# Designing a nanobody against a Bacteroidota sorting domain

The target is a secretion system C-terminal sorting domain-containing protein from unclassified Bacteroidota.

Target sequence: MFFVLFARSRLSYPNPSSGQVTVRYALPEAAHVEMALFDMLGRRMQELASESQSARSHRLTFDTEGLSSGMYFIHMRADDFTATQAVTIVK

Starting nanobody, numbered sequentially rather than by an antibody scheme: QVQLVESGGGLVQAGGSLRLSCAASGRTISIFTMGWFRQAPGKEREIVGAIDLMFDKTYYADSVRGRVTISRDYAQNTVYLQMNSLKPEDTAVYYCAAQVAGGAKRVTDPDDYDYWGQGTQVTVSS

Structure prediction before any mutation:
Amino acid sequence: MFFVLFARSRLSYPNPSSGQVTVRYALPEAAHVEMALFDMLGRRMQELASESQSARSHRLTFDTEGLSSGMYFIHMRADDFTATQAVTIVK
Amino acid sequence: QVQLVESGGGLVQAGGSLRLSCAASGRTISIFTMGWFRQAPGKEREIVGAIDLMFDKTYYADSVRGRVTISRDYAQNTVYLQMNSLKPEDTAVYYCAAQVAGGAKRVTDPDDYDYWGQGTQVTVSS
Repeated sequence: MFFVLFARSRLSYPNPSSGQVTVRYALPEAAHVEMALFDMLGRRMQELASESQSARSHRLTFDTEGLSSGMYFIHMRADDFTATQAVTIVK
Repeated sequence: QVQLVESGGGLVQAGGSLRLSCAASGRTISIFTMGWFRQAPGKEREIVGAIDLMFDKTYYADSVRGRVTISRDYAQNTVYLQMNSLKPEDTAVYYCAAQVAGGAKRVTDPDDYDYWGQGTQVTVSS
């Protein structure tokens, strides 16, 4: 019965000038997942997922191009569960 | 620290309407999920509804669906519970609660809420 939301920013290869964030999570049951990146004021910056997903571990990677350095939140809903992870983006 | 203060409770006749307010202080509500719960005498605390303010999405319990609406005012850092077509079985203490950032939390589970108000009494008479 665990949702685990873990996000890590890293440089991508072979294009190190573009940063990426990898998000890992596990769904104990199939669910409709909504996931987006928000700034510290709660403004939506990017949609990351909006779809039904199966009961398993998932991995999602997104590009931080167009984002300023700073702290952001990755916020996820899976039916009636939510999870929020802070992520620092460095450029 | 977040503090939550409910207001707007009172006595209302069956069929009437009432608007509850939950004013938050300490932190902006824009990154929270805010929940409304109620507890009638002799019963367990139960969800009435909630709003995920990041996605601006609402949830309502089946027992009140179609009769309540949750809204918010970011400038006043406040959420509201508009209740219509009130019935005597809606009589309870109503609580506002907040889920802040963290690991997975169930919107309907009071144990997953981090901050709670002191509650406001709603009494619906015949």

All structures and outcomes here are computed predictions, and no affinity has been measured.

## CDR1 and CDR2

The first candidate changes binder Ser30 to Asn, in CDR1, and is predicted to bind more strongly than the starting design. Serine hydrogen-bonds to the backbone of target Leu41, whereas asparagine only grazes target Phe73, so the contacts do not explain the gain. This candidate becomes the template, the best design so far and the basis for further mutations.

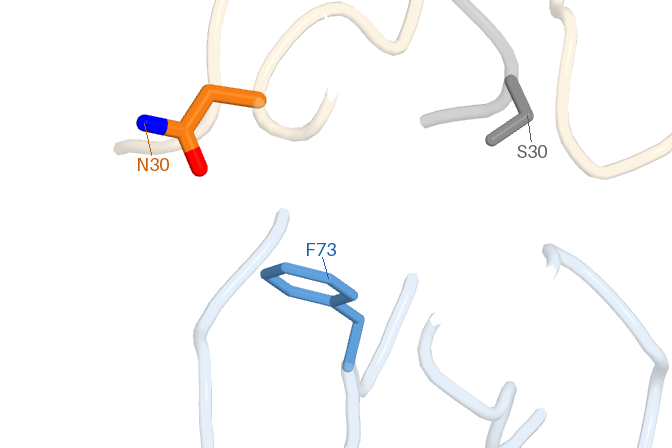
Ser30 to Asn near target Phe73, with the old binder overlaid on the new pose, the old side chain gray, the new one orange and target residues blue. In every panel, a dashed line is a polar contact in that particular model; a bond that most other predictions lack is treated as absent in the text.

With Met54 to Arg in CDR2 and Gln99 to Asn in CDR3, the modelled association seems to improve. Arginine's long hydrocarbon stem lies against target Phe38 and His75, as methionine did, while Asn99 gives up a faint contact with target Thr82. Elsewhere, binder Ile29, Phe32 and Ala101 gain packing against target Leu41, His75 and Phe73, respectively. A closer overall fit may explain the result, though neither mutation can be credited alone. Both enter the template.

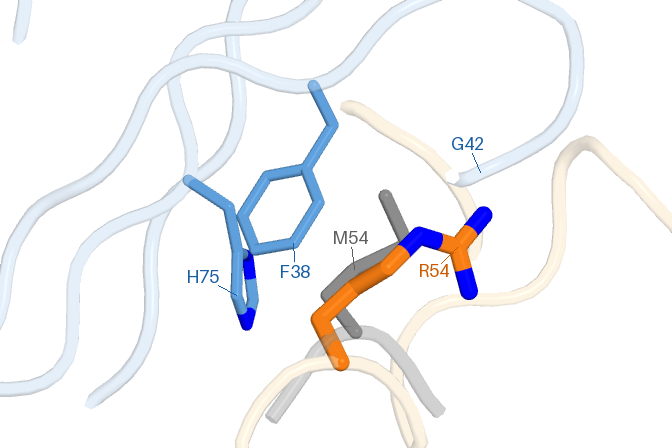
Met54 to Arg, with target Phe38, Gly42 and His75.

## CDR3 and target residues 80 to 84

There is reason to expect that Ala101 to His with Gly103 to Phe makes binding much weaker. His101 keeps alanine's contacts with target Phe73 and Thr84. Gly103 lightly touched target Thr82 and Ala83, and the phenylalanine merely brushes target Leu5 and Thr82. The added bulk buys little packing and may strain the loop, so the template stays.

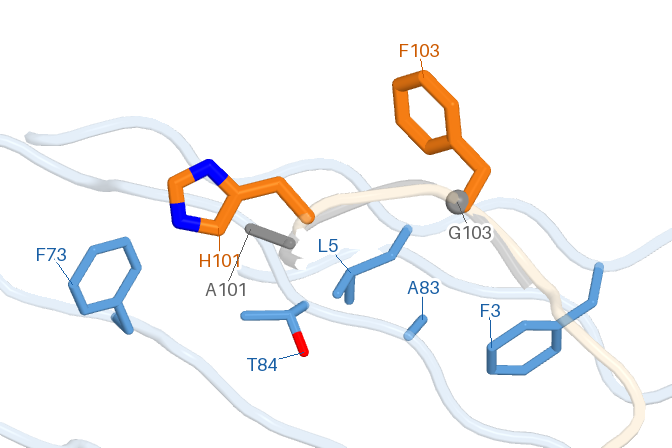
Ala101 to His and Gly103 to Phe, with target Phe3, Leu5, Phe73, Ala83 and Thr84.

The candidate combining Asn30 to Ser, Ala101 to Pro and Lys105 to Arg is predicted to engage the target far less strongly than the template. Pro101 and Arg105 preserve the old contacts, and Ser30 recovers its hydrogen bond to target Leu41. However, binder Ile29 loses target Leu41, and binder Phe32 loses target Phe73 and His75. This loosening of CDR1 may outweigh the recovered bond and a new backbone bond between binder Gly103 and target Thr84.

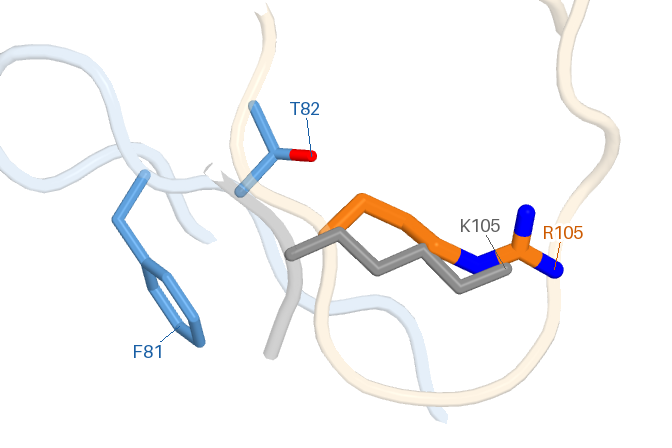
Lys105 to Arg, with target Phe81 and Thr82.

The predicted effect of Gly103 to Pro alone is strongly detrimental. No reliable pose emerges, so there are no new contacts to inspect. Glycine sits between binder Gly102 and Lys105, whose backbones hydrogen-bond to target Thr84 and Thr82, with Ala104 also in that stretch. The loop probably needs a small, flexible residue here, which would fit the earlier phenylalanine result too.

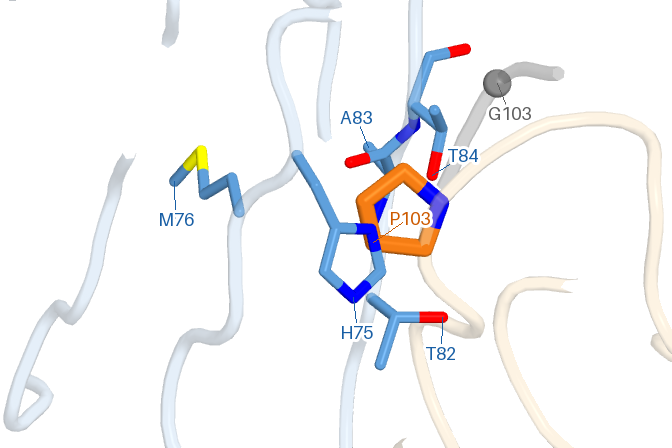
Gly103 to Pro, overlaid on the template's pose, with target His75, Met76, Thr82, Ala83 and Thr84.

Next comes Arg106 to Leu, which is expected to bind far more weakly than the template. Leucine still packs against target Asp80 and Phe81, but cannot form arginine's salt bridge to Asp80. The backbone bond from binder Gly102 to target Thr84 also disappears. Since this is a single mutation, it is good evidence that the site favors arginine, probably for its positive charge.

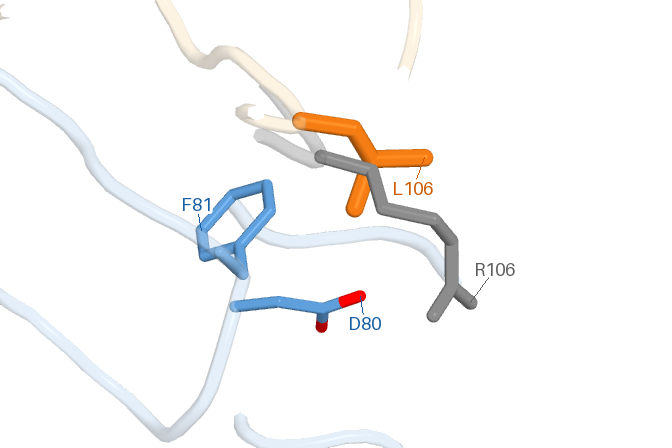
Arg106 to Leu, with target Asp80 and Phe81.

With Lys105 to Arg, Val107 to Ile and Asp111 to Ser, the predicted association seems to hold. Binder positions 105 and 107 retain their backbone hydrogen bonds to target Thr82 and Asp80, and such bonds can survive a swap between similar side chains. Neither residue at binder position 111 makes lasting contact with the target. With no gain, the template is unchanged.

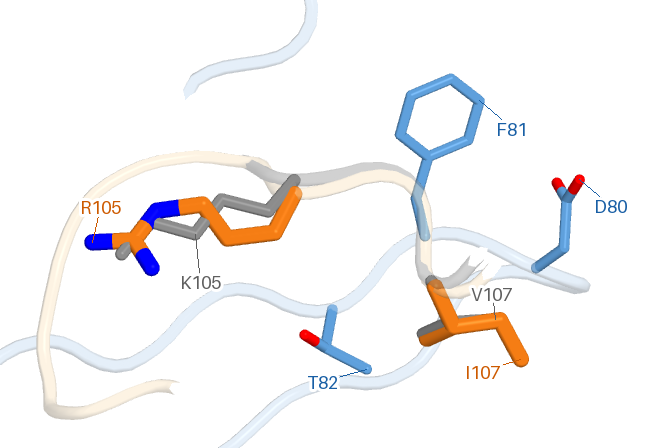
Val107 to Ile and Lys105 to Arg, with target Asp80, Phe81 and Thr82.

## The CDR2 patch and the CDR3 backbone

There is reason to expect that Phe55 to Tyr with Arg106 to Asn weakens binding greatly. The candidate has no dependable pose. In the template, Phe55 of CDR2 covers a broad target patch made of Glu34, Met35, Ala36, Phe38, Arg44, His75 and Arg77. An added hydroxyl might fit poorly there, but losing the charge at binder position 106 could be enough to explain the result.

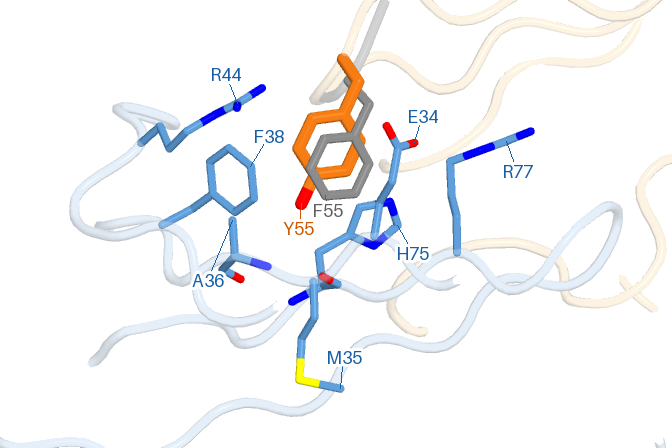
Phe55 to Tyr, overlaid on the template's pose, with target Glu34, Met35, Ala36, Phe38, Arg44, His75 and Arg77.

The candidate carrying Ala101 to Pro, Lys105 to Arg and Val107 to Ile is modelled to engage the target about as strongly as the template. Proline packs against target Phe73 and Thr84 as alanine does, and the backbone bonds at binder positions 105 and 107 persist. Pro101 and Arg105 are therefore tolerable together, which points to the return of Ser30 as the likelier problem in the fourth candidate.

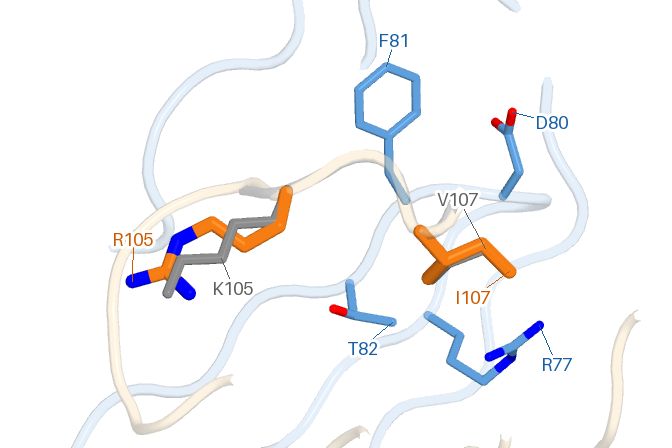
Val107 to Ile and Lys105 to Arg, with target Arg77, Asp80, Phe81 and Thr82.

The computed effect of just Lys105 to Arg and Val107 to Ile is neutral. The backbone bonds to target Thr82 and Asp80 remain. Comparison with the previous candidate suggests that alanine and proline serve about equally well at binder position 101.

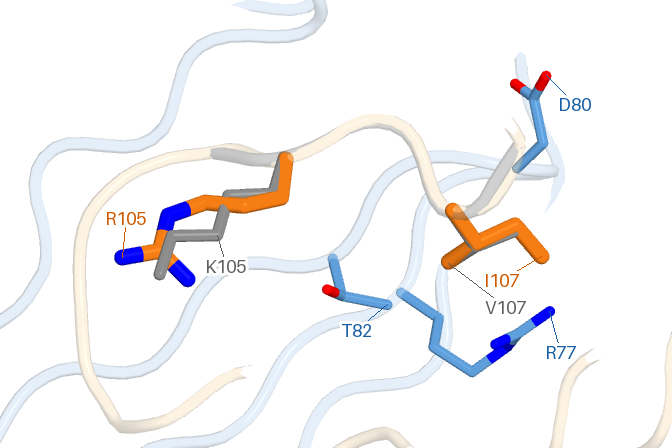
Val107 to Ile and Lys105 to Arg, with the old binder overlaid on the new pose, near target Arg77, Asp80 and Thr82.

Tested alone, Val107 to Ile is predicted to bind about as strongly as the template. Isoleucine keeps both the backbone bond and the packing with target Asp80, although binder Arg106 loses its own packing on that residue. The extra carbon apparently adds nothing useful, and valine stays.

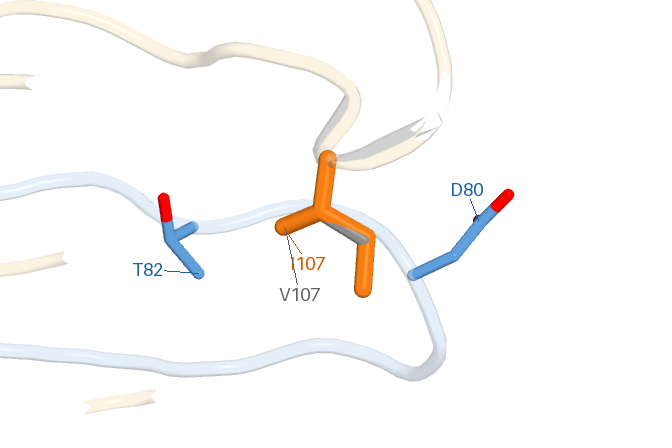
Val107 to Ile, with target Asp80 and Thr82.

With Phe55 to His, Ala104 to Arg and Arg106 to Phe, the predicted association seems to deteriorate sharply. No trustworthy pose is found. The mutations put a smaller, more polar ring on the CDR2 patch, place a long charged residue where alanine met target Phe3, and remove the charge that paired with target Asp80. Their contributions cannot be separated.

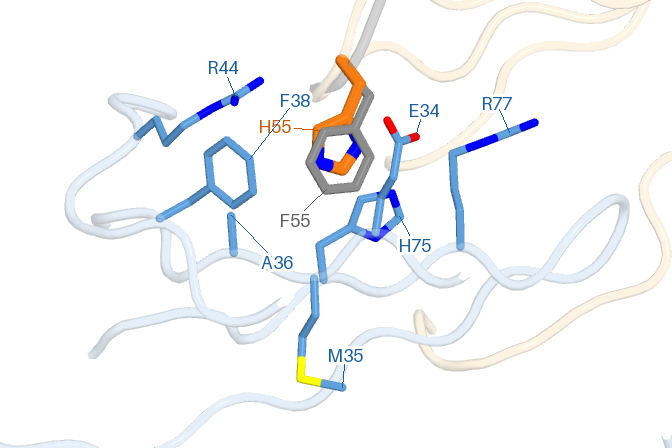
Phe55 to His, overlaid on the template's pose, with target Glu34, Met35, Ala36, Phe38, Arg44, His75 and Arg77.

## Around the target's Phe73, His75 and Arg77

There is reason to expect that Lys57 to Asp with Ala101 to Ser makes binding much weaker. Lys57 in CDR2 forms a salt bridge with target Glu34. Aspartate instead pairs with target Arg77 and hydrogen-bonds to target His75, and the pose shifts. Ser101 no longer holds against target Phe73 and Thr84, and binder Ile29 and Phe32 lose their packing. A new salt bridge seems poor compensation for these hydrophobic contacts.

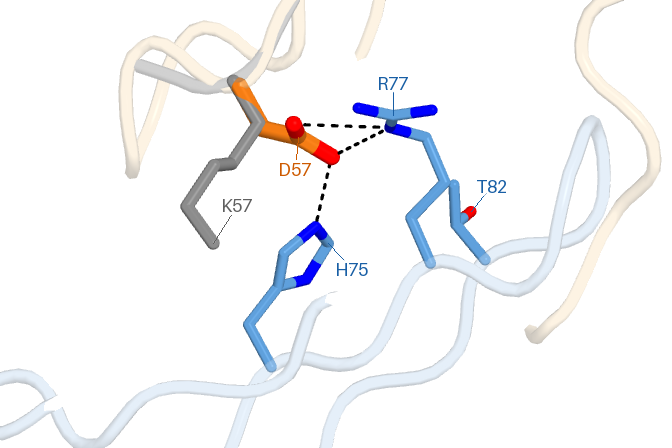
Lys57 to Asp, with the old binder overlaid on the new pose, near target His75, Arg77 and Thr82.

The candidate with Ile29 to Trp, Asn99 to Ile and Lys105 to Arg is predicted to engage the target more strongly than the template. Where isoleucine met target Leu41, tryptophan's broad ring packs against target Met40 and Phe73, a suitably hydrophobic pair. Ile99 gains a light touch on target Thr82, and Arg105 keeps the backbone bond to it. Arg105 brought no gain in earlier combinations, so Trp29 or Ile99 is the likelier source, though neither is isolated. All three enter the template.

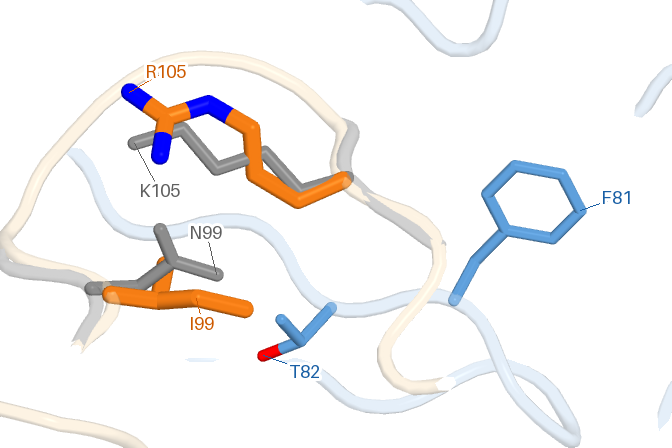
Lys105 to Arg and Asn99 to Ile, with target Phe81 and Thr82.

The modelled effect of Arg54 to His, Phe55 to Asp and Ala104 to Gly is severely detrimental. Asp55 trades the ring's extensive packing for a salt bridge with target Arg77. His54 keeps target Phe38 but loses His75, and Gly104 only skims target Phe3. Binder Lys57 also loses its bridge to target Glu34. Again, a new charge pair appears unable to replace lost packing.

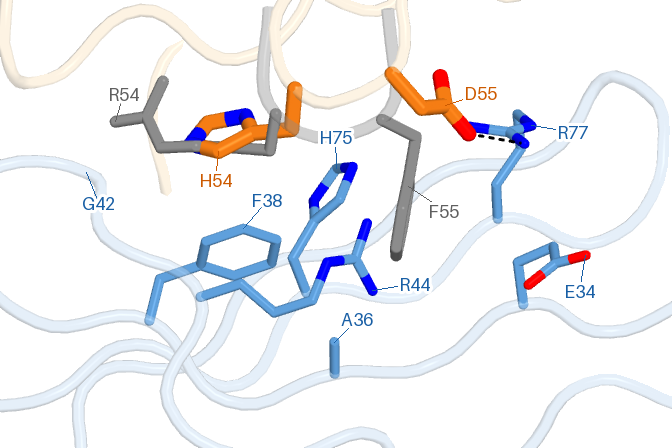
Phe55 to Asp and Arg54 to His, with target Glu34, Ala36, Phe38, Gly42, Arg44, His75 and Arg77.

Next is Phe55 to Gly with Ala104 to Leu, which is expected to bind more weakly than the template. Glycine leaves only a faint contact with target Arg44, and binder Asp52 loses its packing on target Arg77. Leu104 keeps target Phe3 and adds Phe81, but that probably cannot offset the vacated patch.

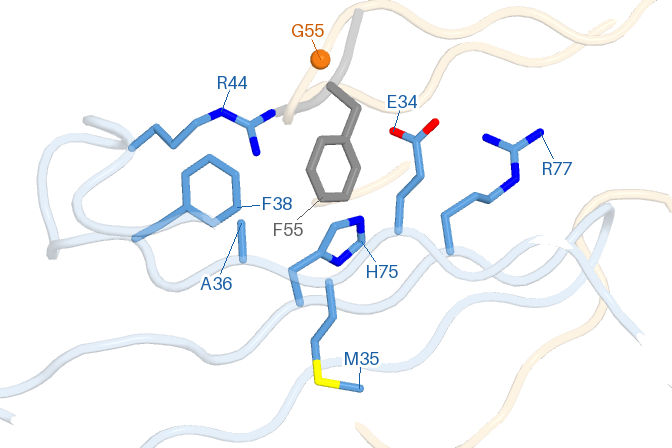
Phe55 to Gly, with target Glu34, Met35, Ala36, Phe38, Arg44, His75 and Arg77.

With Arg54 to Gln and Ala104 to Tyr, the computed association seems to deteriorate. Glutamine retains target Phe38 and His75, while tyrosine adds target Met76 and Ala83 to the contact with Phe3. The contacts do not account for this decline, a reminder that touching more residues need not mean a better fit.

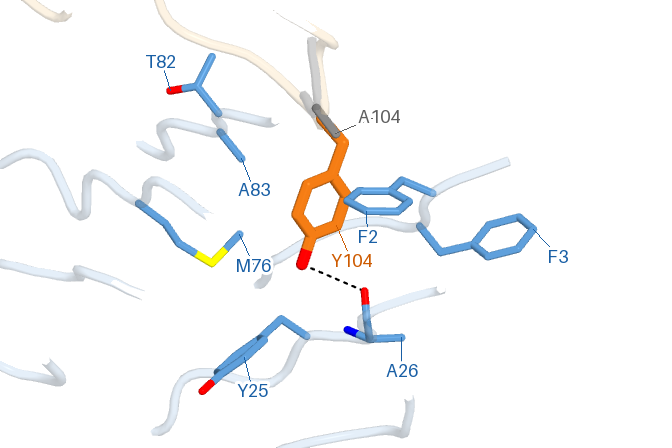
Ala104 to Tyr, with target Phe2, Phe3, Tyr25, Ala26, Met76, Thr82 and Ala83.

There is reason to expect that Asp52 to Leu, Lys57 to Gly and Thr108 to Ile together make binding far weaker. Leu52 still packs on target Arg77, but loses aspartate's salt bridge to it and the hydrogen bond to target His75. Gly57 gives up the bridge to target Glu34, while binder position 108 in CDR3 grazes target Asp80 either way. Dismantling the CDR2 charge pairs is the most plausible cause.

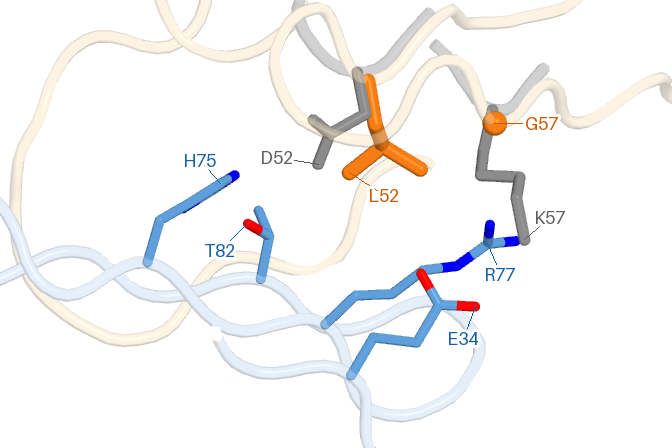
Asp52 to Leu and Lys57 to Gly, with target Glu34, His75, Arg77 and Thr82.

## What this target wants from a binder

The best design is the fourteenth candidate, which carries Ile29 to Trp, Ser30 to Asn, Met54 to Arg, Gln99 to Ile and Lys105 to Arg relative to the start. It has a confidently modelled interface and is predicted to bind far better than the starting nanobody.

Final sequence: QVQLVESGGGLVQAGGSLRLSCAASGRTWNIFTMGWFRQAPGKEREIVGAIDLRFDKTYYADSVRGRVTISRDYAQNTVYLQMNSLKPEDTAVYYCAAIVAGGARRVTDPDDYDYWGQGTQVTVSS

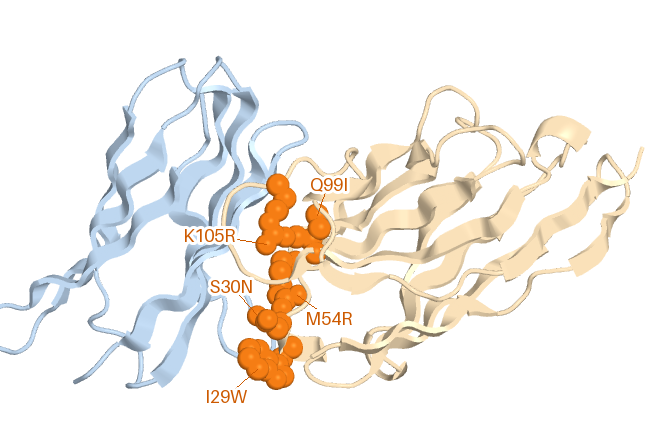
The final complex, with the target pale blue, the binder pale orange and side chains that differ from the start as orange spheres.

In CDR1, the predictions favor Asn30 over serine, and a design in which aromatic Trp29 and Phe32 cover the surface around target Phe73. Nearby, binder framework residue Tyr74 hydrogen-bonds to the backbone of target Leu41.

In CDR2, they favor Phe55 on the broad patch and a long Arg54 against target Phe38 and His75. Charges should be complementary, with binder Asp52 facing target Arg77 and binder Lys57 facing target Glu34. Every candidate that replaces Asp52, Phe55 or Lys57 fares worse, although each also carries other mutations.

In CDR3, they favor backbone hydrogen bonds from binder positions 102, 105 and 107 to target Thr84, Thr82 and Asp80. Position 101 suits a compact nonpolar residue, alanine remains the safest choice at 104, and 105 and 107 accept conservative swaps. The clearest things to avoid are stiffening Gly103, removing the charge of Arg106, and trading hydrophobic packing for a lone salt bridge.